# Side-chain swaps in a minibinder against a fibronectin type-III domain-containing protein

Target sequence: MGRFLVYLRSTVLLFFTYFNICLITADIPAAPVNVTVRHLQANSAVVSWEVADGDAVIGYAISQQKKDVRMLRLIQEVNTTSRSCVLWDLEENTEYIVHVQSIGLSGVSPVSDPITFRTPKEAEKSASKGNSGPMCFNRKA

Starting binder sequence: SPEDQEIIAAMRILQIALENVLEAEDPEELAELIRQAMRIAKRYQKKFKKKKSKMAKKFKIFYKYYMAFLNLYKALNQ

This is the structural model for those sequences.
């Protein structure tokens, strides 16, 4: 069993090498900076970031996890002009940790500084919307 | 090309997801990471399936092996 897992890991590493051969040129991009949460809702959030040298970036990878869970959930974003991503399927009243990586032709940047936020409860969100806007937001979806 | 860059970026994202799977220490964590990796891969396959470039054809091959590996790894770790 152990030797089989070693062979399997080696096979996967060869797989990485095969698909990365054509991507061995030049610069690894800088990590994104100033990661922030902008539009926090009970089940979603908008995360935005800044990039120092956008020309080297061909995409971004956003990772999230619940604070109480070590597991990272990878949220993909493939757009060199985007500086934000919508996180879906978040649990209400839950604390999350998020970081972002820049993707280049030759590799992936280090992770950004992480950002932590807590989603509101739907009841808390409804009260806030009552103060700032009508219930018609729920019908526009 | 912009299309090729998008496909390359997708393969790198899937590589990150796969590395997370291979590093998982906990069976529950592993199962969730595999499901996530498969979900992401399927979304990219759907996005790229009508494209005919050389890189899109390479992605189709990548996708087939990627999904096969994840299914095998899931079965071996149950």
């Amino acid at each position: 069993m152990g030797r089989f897992l070693v062979y399997l890991r080696s096979t996967v590493l060869l797989f990485f090498t095969y698909f990365n051969i054509c991507l061995i040129t030049a610069d690894i991009p800088a990590a994104p900076v100033n990661v922030t949460v902008r539009h926090l809702q009970a089940n979603s959030a908008v995360v935005s970031w800044e990039v120092a040298d956008g020309d080297a970036v061909i995409g971004y990878a956003i990772s999230q996890q619940k604070k109480d869970v070590r597991m990272l959930r990878l949220i993909q974003e493939v757009n060199t002009t985007s500086r934000s991503c919508v996180l879906w399927d978040l649990e209400e009243n839950t604390e999350y940790i998020v970081h972002v990586q820049s993707i280049g032709l030759s590799g992936v940047s280090p992770v950004s500084d992480p950002i932590t936020f807590r989603t509101p409860k739907e009841a808390e969100k409804s009260a806030s919307k009552g103060n700032s806007g009508p219930m018609c937001f729920n019908r526009k979806a | 090309s912009p299309e090729d860059q998008e496909i390359i970026a997708a393969m790198r994202i899937l590589q990150i997801a796969l590395e997370n799977v291979l590093e998982a220490e906990d069976p529950e964590e592993l199962a969730e990471l595999i499901r996530q990796a498969m979900r992401i891969a399927k979304r990219y396959q759907k996005k790229f399936k009508k494209k005919k470039s050389k890189m899109a054809k390479k992605f189709k091959i990548f996708y087939k092996y990627y999904m096969a590996f994840l299914n095998l790894y899931k079965a071996l770790n149950q």

The target is a fibronectin type-III domain-containing protein from jawed vertebrates. The 78-residue, three-helix binder initially meets a hydrophobic helical stretch of the target (Val12, Phe16, Phe19), a strand surface (Ile58, Leu74, Gln76, Val78, Ile103) and loops around target Met71 and Gly104. All structures and binding outcomes here are computed, not measured.

## Mutant 1

Binder leucine 33, which rests against target Leu72 from helix 2, is swapped to tyrosine. The predicted outcome is a gain in binding, and the swap is kept. Tyr33 touches target Met71 and Leu72 and hydrogen-bonds to the Leu72 backbone. A ring tipped with a hydroxyl probably suits a loop offering both greasy side chains and exposed backbone.

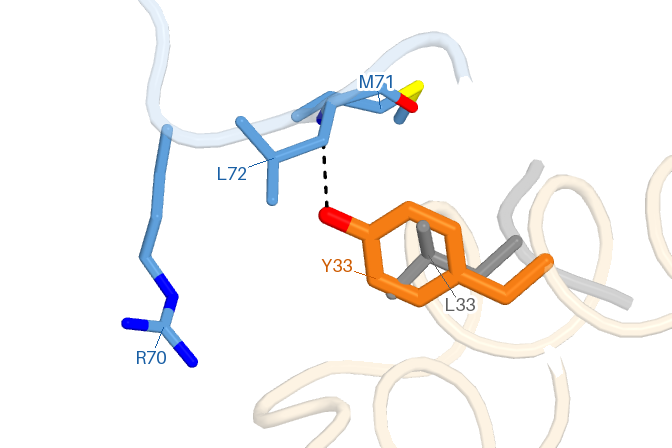
Leucine 33 (gray) to tyrosine (orange), beside target Arg70, Met71 and Leu72 (blue). Dashes in these pictures mark polar contacts in a single prediction; some don't hold up in repeat predictions, and the text doesn't count them.

## Mutant 2

Binder glutamate 23, grazing target Arg70, goes to arginine, and glutamate 28, grazing target Met71, to serine. The pair pushes predicted binding downward. Arg23 only brushes target Arg9, and Ser28 remains marginal. Removing negative charge near target arginines may be the cost.

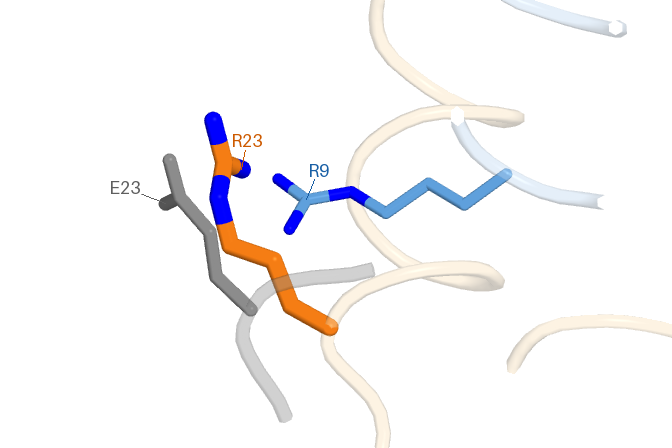
Glutamate 23 to arginine, with target Arg9.

## Mutant 3

Binder leucine 18 goes to lysine and phenylalanine 69 to histidine; neither has a persistent contact in the running best. Should these swaps be adopted, the target is expected to be held far more weakly. The binder cannot be placed reliably, so contacts offer no explanation, though polar replacements might disturb its hydrophobic packing.

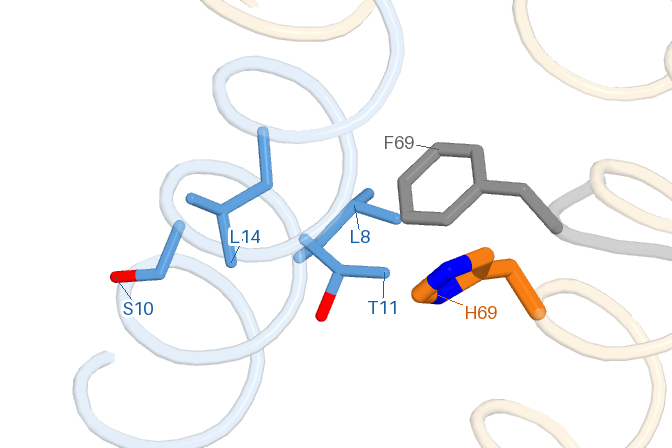
Phenylalanine 69 to histidine, with target Leu8, Thr11 and Leu14.

## Mutant 4

Binder alanine 9, against target Ile58 and Val78, goes to valine, and phenylalanine 69, without a stable partner, to tyrosine. This mutant is predicted to bind much less strongly than the running best. The binder shifts: Val9 loses target Ile58, while Tyr69 meets target Phe4 and Leu8. Branched valine may crowd the strands, but either swap could be responsible.

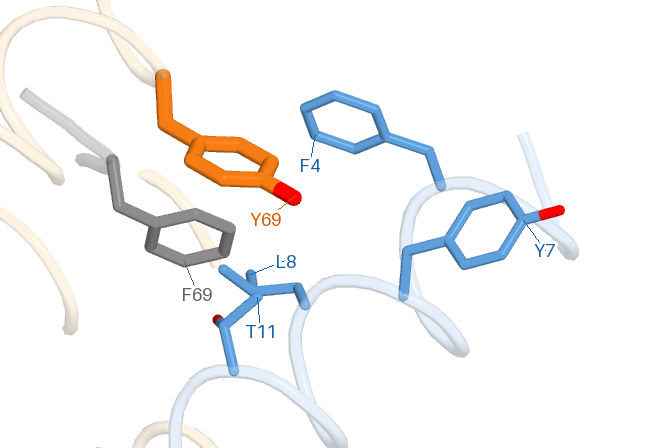
Phenylalanine 69 to tyrosine near target Phe4 and Leu8, with the old binder overlaid on the new pose.

## Mutant 5

Binder arginine 12 goes to asparagine and proline 27 to lysine. Arg12 lies along target Ile103 and Ser106 to Val108, hydrogen-bonding to the Gly104 and Leu105 backbone; Pro27 has no lasting contact. The computed result for binding is a gain over the running best, and both swaps carry forward.

Asn12 retains target Gly104, Gly107 and Val108 and hydrogen-bonds to target Asn20, while binder Gln15 gains a bond to target Thr17. The compact amide may fit better between the target's helix and loop. Lys27 stays off the interface but could affect the fold.

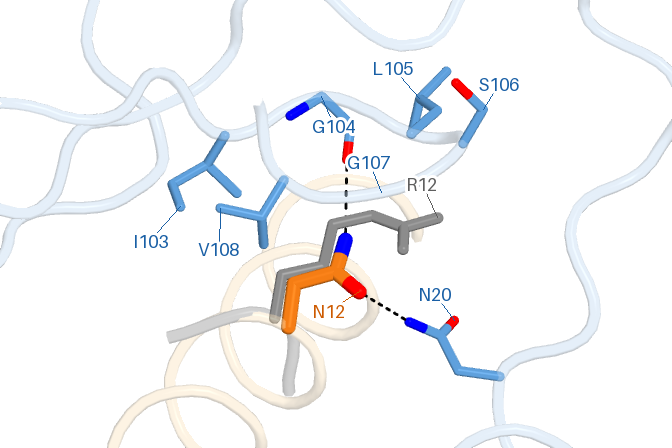
Arginine 12 to asparagine, with target Asn20 and Ile103 to Val108.

## Mutant 6

Binder methionine 11, touching target Phe19 and Asn20, goes to asparagine, and isoleucine 13, touching target Gln76, Val78 and Ile103, to arginine. Carrying these, the binder forms a modelled interaction far weaker than that of the running best. No dependable arrangement emerges. Putting polarity and charge against largely hydrophobic patches is a plausible cause.

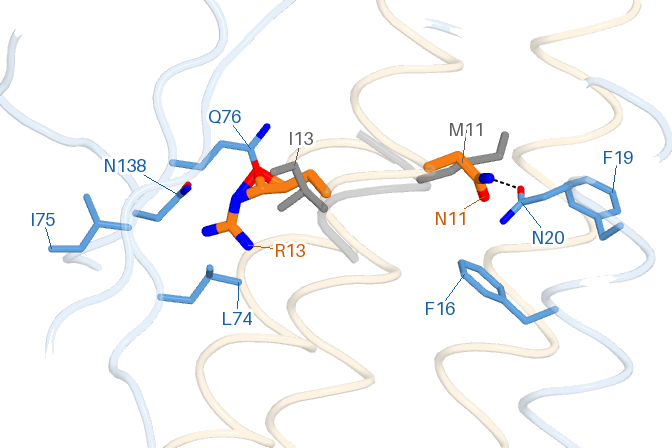
Isoleucine 13 to arginine and methionine 11 to asparagine, with target Phe19, Asn20, Leu74 and Gln76.

## Mutant 7

Binder glutamine 5, against target Leu105, goes to glutamate, and arginine 43, just reaching target Gln76, to lysine. The outcome is a predicted gain in binding, and both swaps are retained. Glu5 keeps the same partner, while Lys43 hydrogen-bonds to target Gln76. That bond may explain the gain, although neither swap is tested alone.

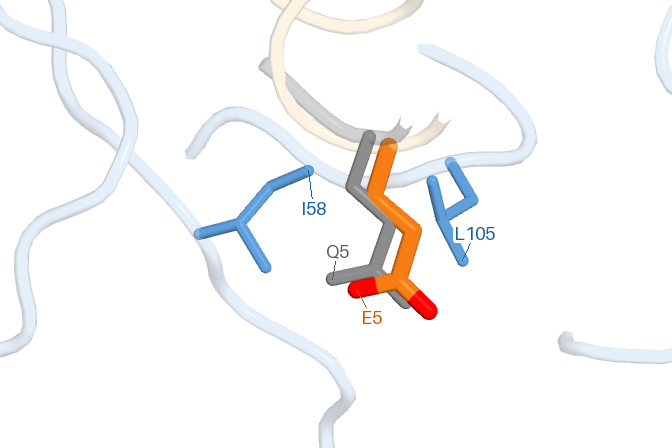
Glutamine 5 to glutamate, with target Ile58 and Leu105.

## Mutant 8

Binder lysine 58 goes to arginine and phenylalanine 62 to lysine, both in helix 3. Lys58 touches target Phe19 and bonds to its backbone; Phe62 lies against target Phe16 and Phe19. Predicted binding moves essentially nowhere, and neither swap is kept. Arg58 bonds to the target Ile21 backbone. Lys62 keeps both aromatic partners and bonds to target Asn20 and the Phe16 backbone, perhaps compensating for the missing ring.

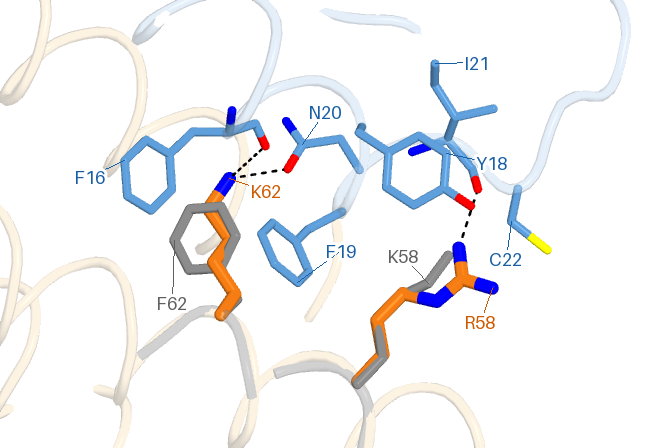
Phenylalanine 62 to lysine and lysine 58 to arginine, with target Phe16, Phe19, Asn20 and Ile21.

## Mutant 9

Binder glutamate 19, skimming target Leu13, goes to lysine, and lysine 58, on target Phe19, to arginine. Were these adopted, the target would be held about equally tightly by prediction, so the running best stands. Both replacements reproduce the old contacts, and position 19 seems too peripheral for its charge to matter.

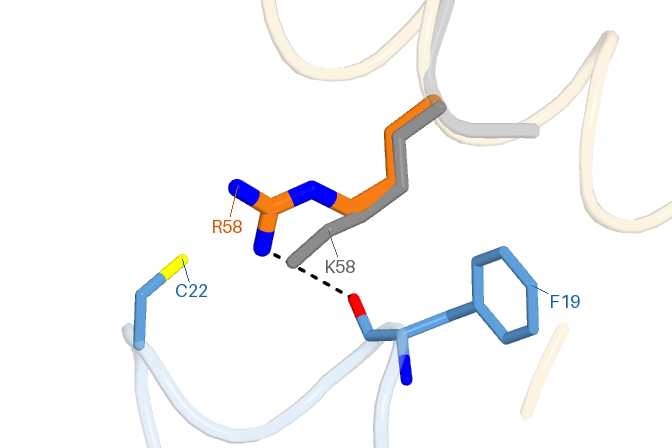
Lysine 58 to arginine, with target Phe19 and Cys22.

## Mutant 10

Binder glutamate 19, at the edge of target Leu13, goes to phenylalanine, and phenylalanine 69, now against target Val12, to serine. In the model, this mutant seems to bind less strongly than the running best. Neither newcomer holds a contact, and binder Gln15 and Leu22 lose their packing against target Phe16 and Val12, respectively. Serine may be too small to support this hydrophobic junction, though its effect is not isolated.

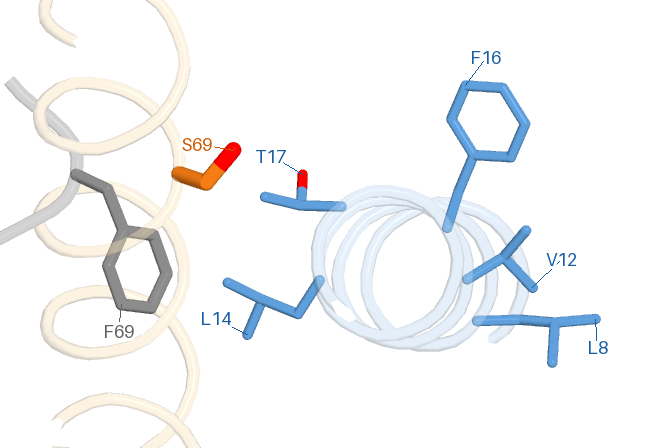
Phenylalanine 69 to serine, with target Leu8, Val12 and Phe16.

## Mutant 11

Binder asparagine 20, lightly touching target Leu72, goes to phenylalanine. The computed result is a large loss of binding relative to the running best. Phe20 settles against target Leu72, but binder Tyr33 loses its hydrogen bond there, and binder Glu29 and Ile40 lose target Met71 and Leu74, respectively. The bulky ring probably wedges helix 2 away.

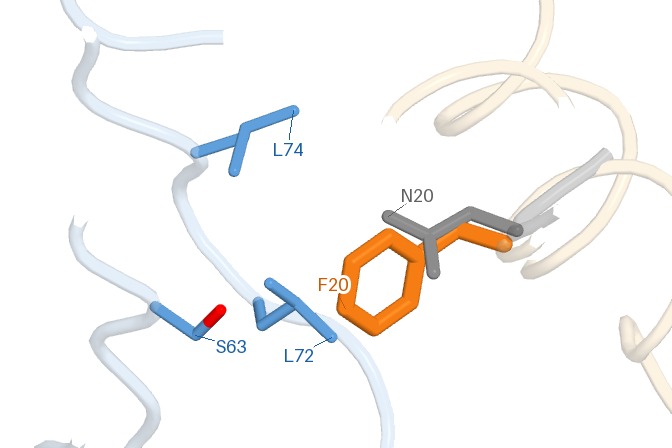
Binder asparagine 20 to phenylalanine, with target Ser63, Leu72 and Leu74.

## Mutant 12

Binder asparagine 12, bridging target Asn20 and Gly104, returns to arginine, and glutamate 23, whose backbone bonds to target Arg70, goes to asparagine. With both, the binder's predicted interaction is weaker than that of the running best. Yet Arg12 adds backbone bonds to target Leu105 and Ser106, and Asn23 adds a bond to target Arg9, so contacts do not explain the loss. It agrees with mutant 5 in favoring Asn12, but also with mutant 2 in favoring Glu23.

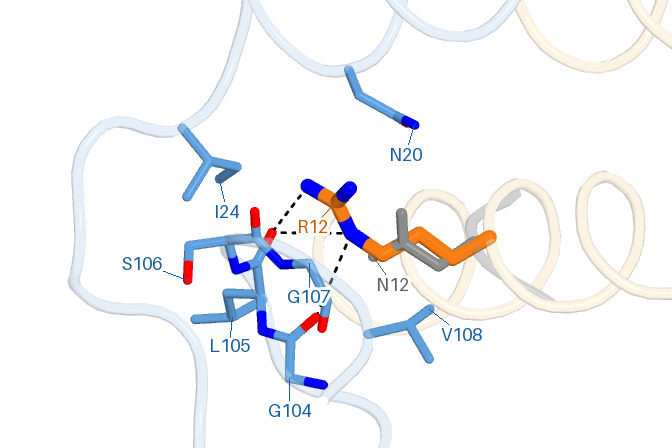
Asparagine 12 to arginine, with target Asn20 and Gly104 to Val108.

## Mutant 13

Binder tyrosine 33, which touches target Met71 and Leu72 and bonds to the latter's backbone, returns to leucine. The predicted outcome is a large loss of binding. Leu33 scarcely reaches target Leu72, and its side chain cannot hydrogen-bond. This lone reversal supports the inference that tyrosine's reach and hydroxyl secure the loop.

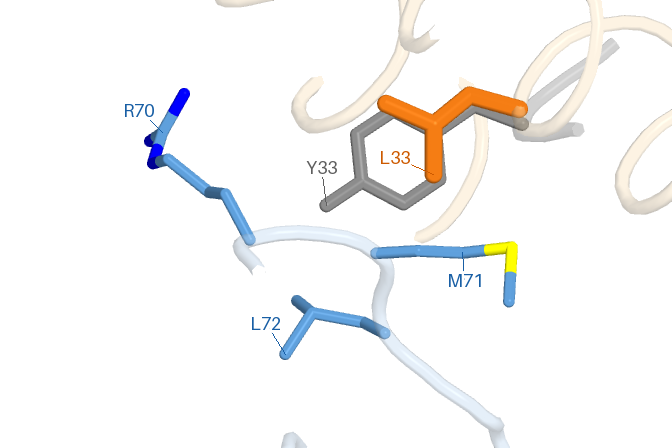
Tyrosine 33 to leucine, with target Arg70, Met71 and Leu72.

## Mutant 14

Binder glutamate 25, a loop residue salt-bridged to target Arg70, goes to glutamine, and isoleucine 61, against target Phe19, to phenylalanine. Modelled binding is pushed neither way, and the running best stays. Gln25 keeps the contact without the salt bridge, and Phe61 has no steady partner. Both lost interactions appear dispensable.

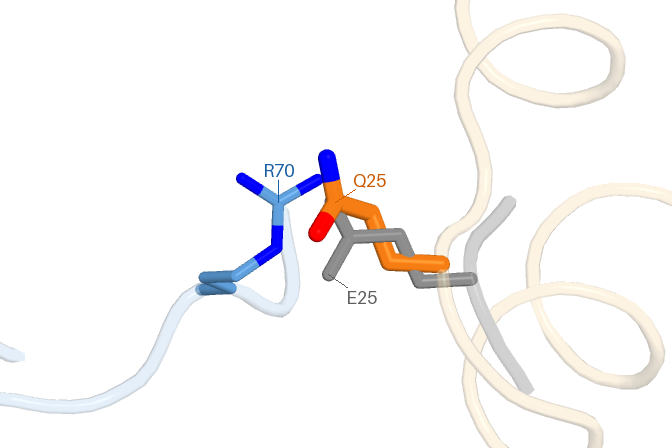
Glutamate 25 to glutamine, with target Arg70.

## Mutant 15

Binder lysine 58, bonded to the target Phe19 backbone, goes to arginine alone. With this swap, the target is expected to be held about as tightly, and it is not adopted. Arg58 preserves the bond and the packing, suggesting that either long, basic side chain serves.

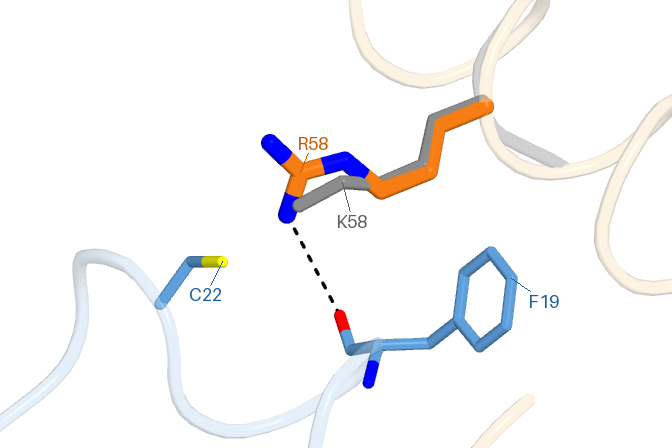
Lysine 58 to arginine, with target Phe19 and Cys22.

## Mutant 16

Binder glutamine 15, touching target Phe16 and bonded to Thr17, goes to methionine, and isoleucine 40, against target Leu74 and Gln76, to alanine. The mutant is predicted to bind less strongly than the running best. Met15 lies against target Leu13 and Phe16 without the hydrogen bond, while Ala40 only grazes target Gln76. Reduced hydrophobic cover over the strand is a plausible cause.

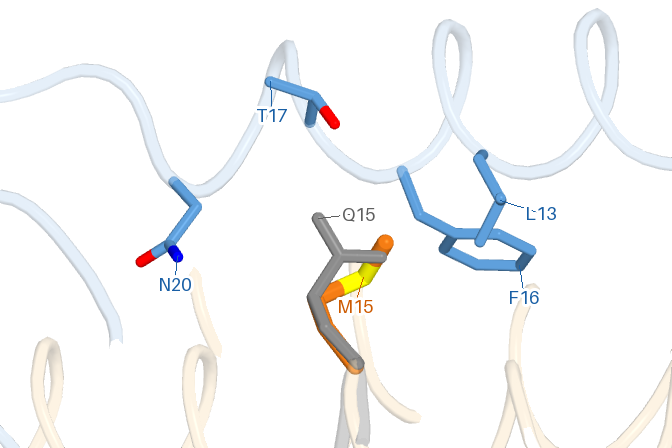
Glutamine 15 to methionine, with target Leu13, Phe16 and Thr17.

## Mutant 17

Binder glutamine 15, partnered with target Phe16 and Thr17, goes to asparagine. The computed result for binding is parity with the running best, which is retained. The shorter amide only brushes target Leu13, Phe16 and Thr17, so glutamine's hydrogen bond seems unnecessary. This points toward Ala40 in mutant 16, without excluding a penalty from methionine.

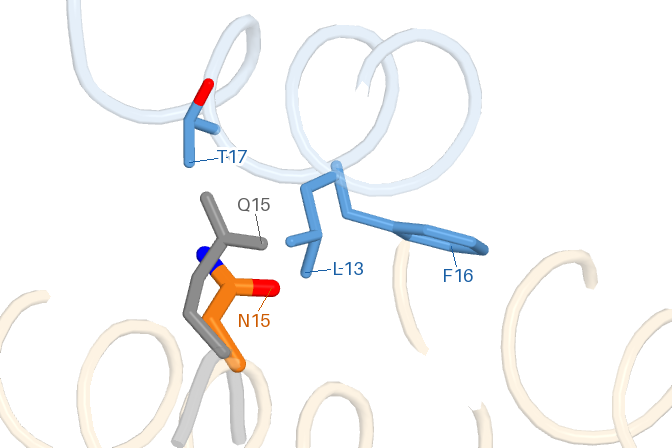
Glutamine 15 to asparagine, with target Leu13, Phe16 and Thr17.

## The overall best and what the target favors

Mutant 7 is the overall best, predicted to bind far better than the start. Its accumulated swaps give Glu5, Asn12, Lys27, Tyr33 and Lys43.

Final binder sequence: SPEDEEIIAAMNILQIALENVLEAEDKEELAEYIRQAMRIAKKYQKKFKKKKSKMAKKFKIFYKYYMAFLNLYKALNQ

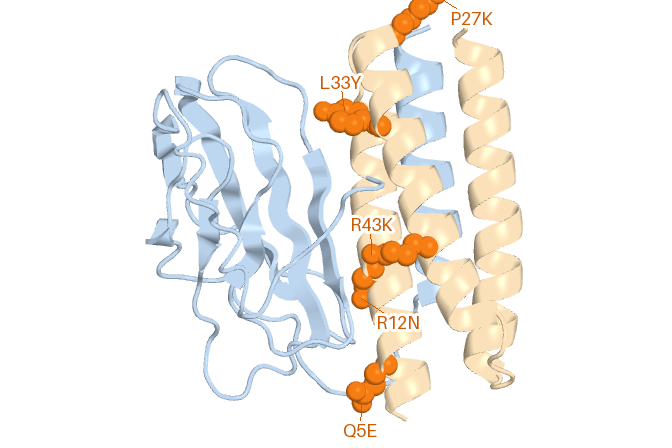
The final complex, with the target pale blue, the binder pale orange and the changed side chains as orange spheres.

The predictions most clearly favor tyrosine at binder position 33, packing against the target's Met71 and Leu72 loop and bonding to its backbone. On evidence from paired swaps, they also favor a small amide at 12, between target Asn20 and Gly104, and lysine at 43, beside target Gln76. With the same caveat, they favor small Ala9 and hydrophobic Ile13 and Ile40 on the binder face meeting the strands, and binder Met11, Leu18 and Phe69 against the target's helical stretch.

Binder position 58 accepts lysine or arginine, and 15 accepts either amide. The predictions argue against a bulky ring at binder position 20 and, less certainly, against polar replacements at 11, 13, 18 or 69 and removal of Glu23. Extra contacts alone do not ensure stronger predicted binding, particularly when they displace existing ones.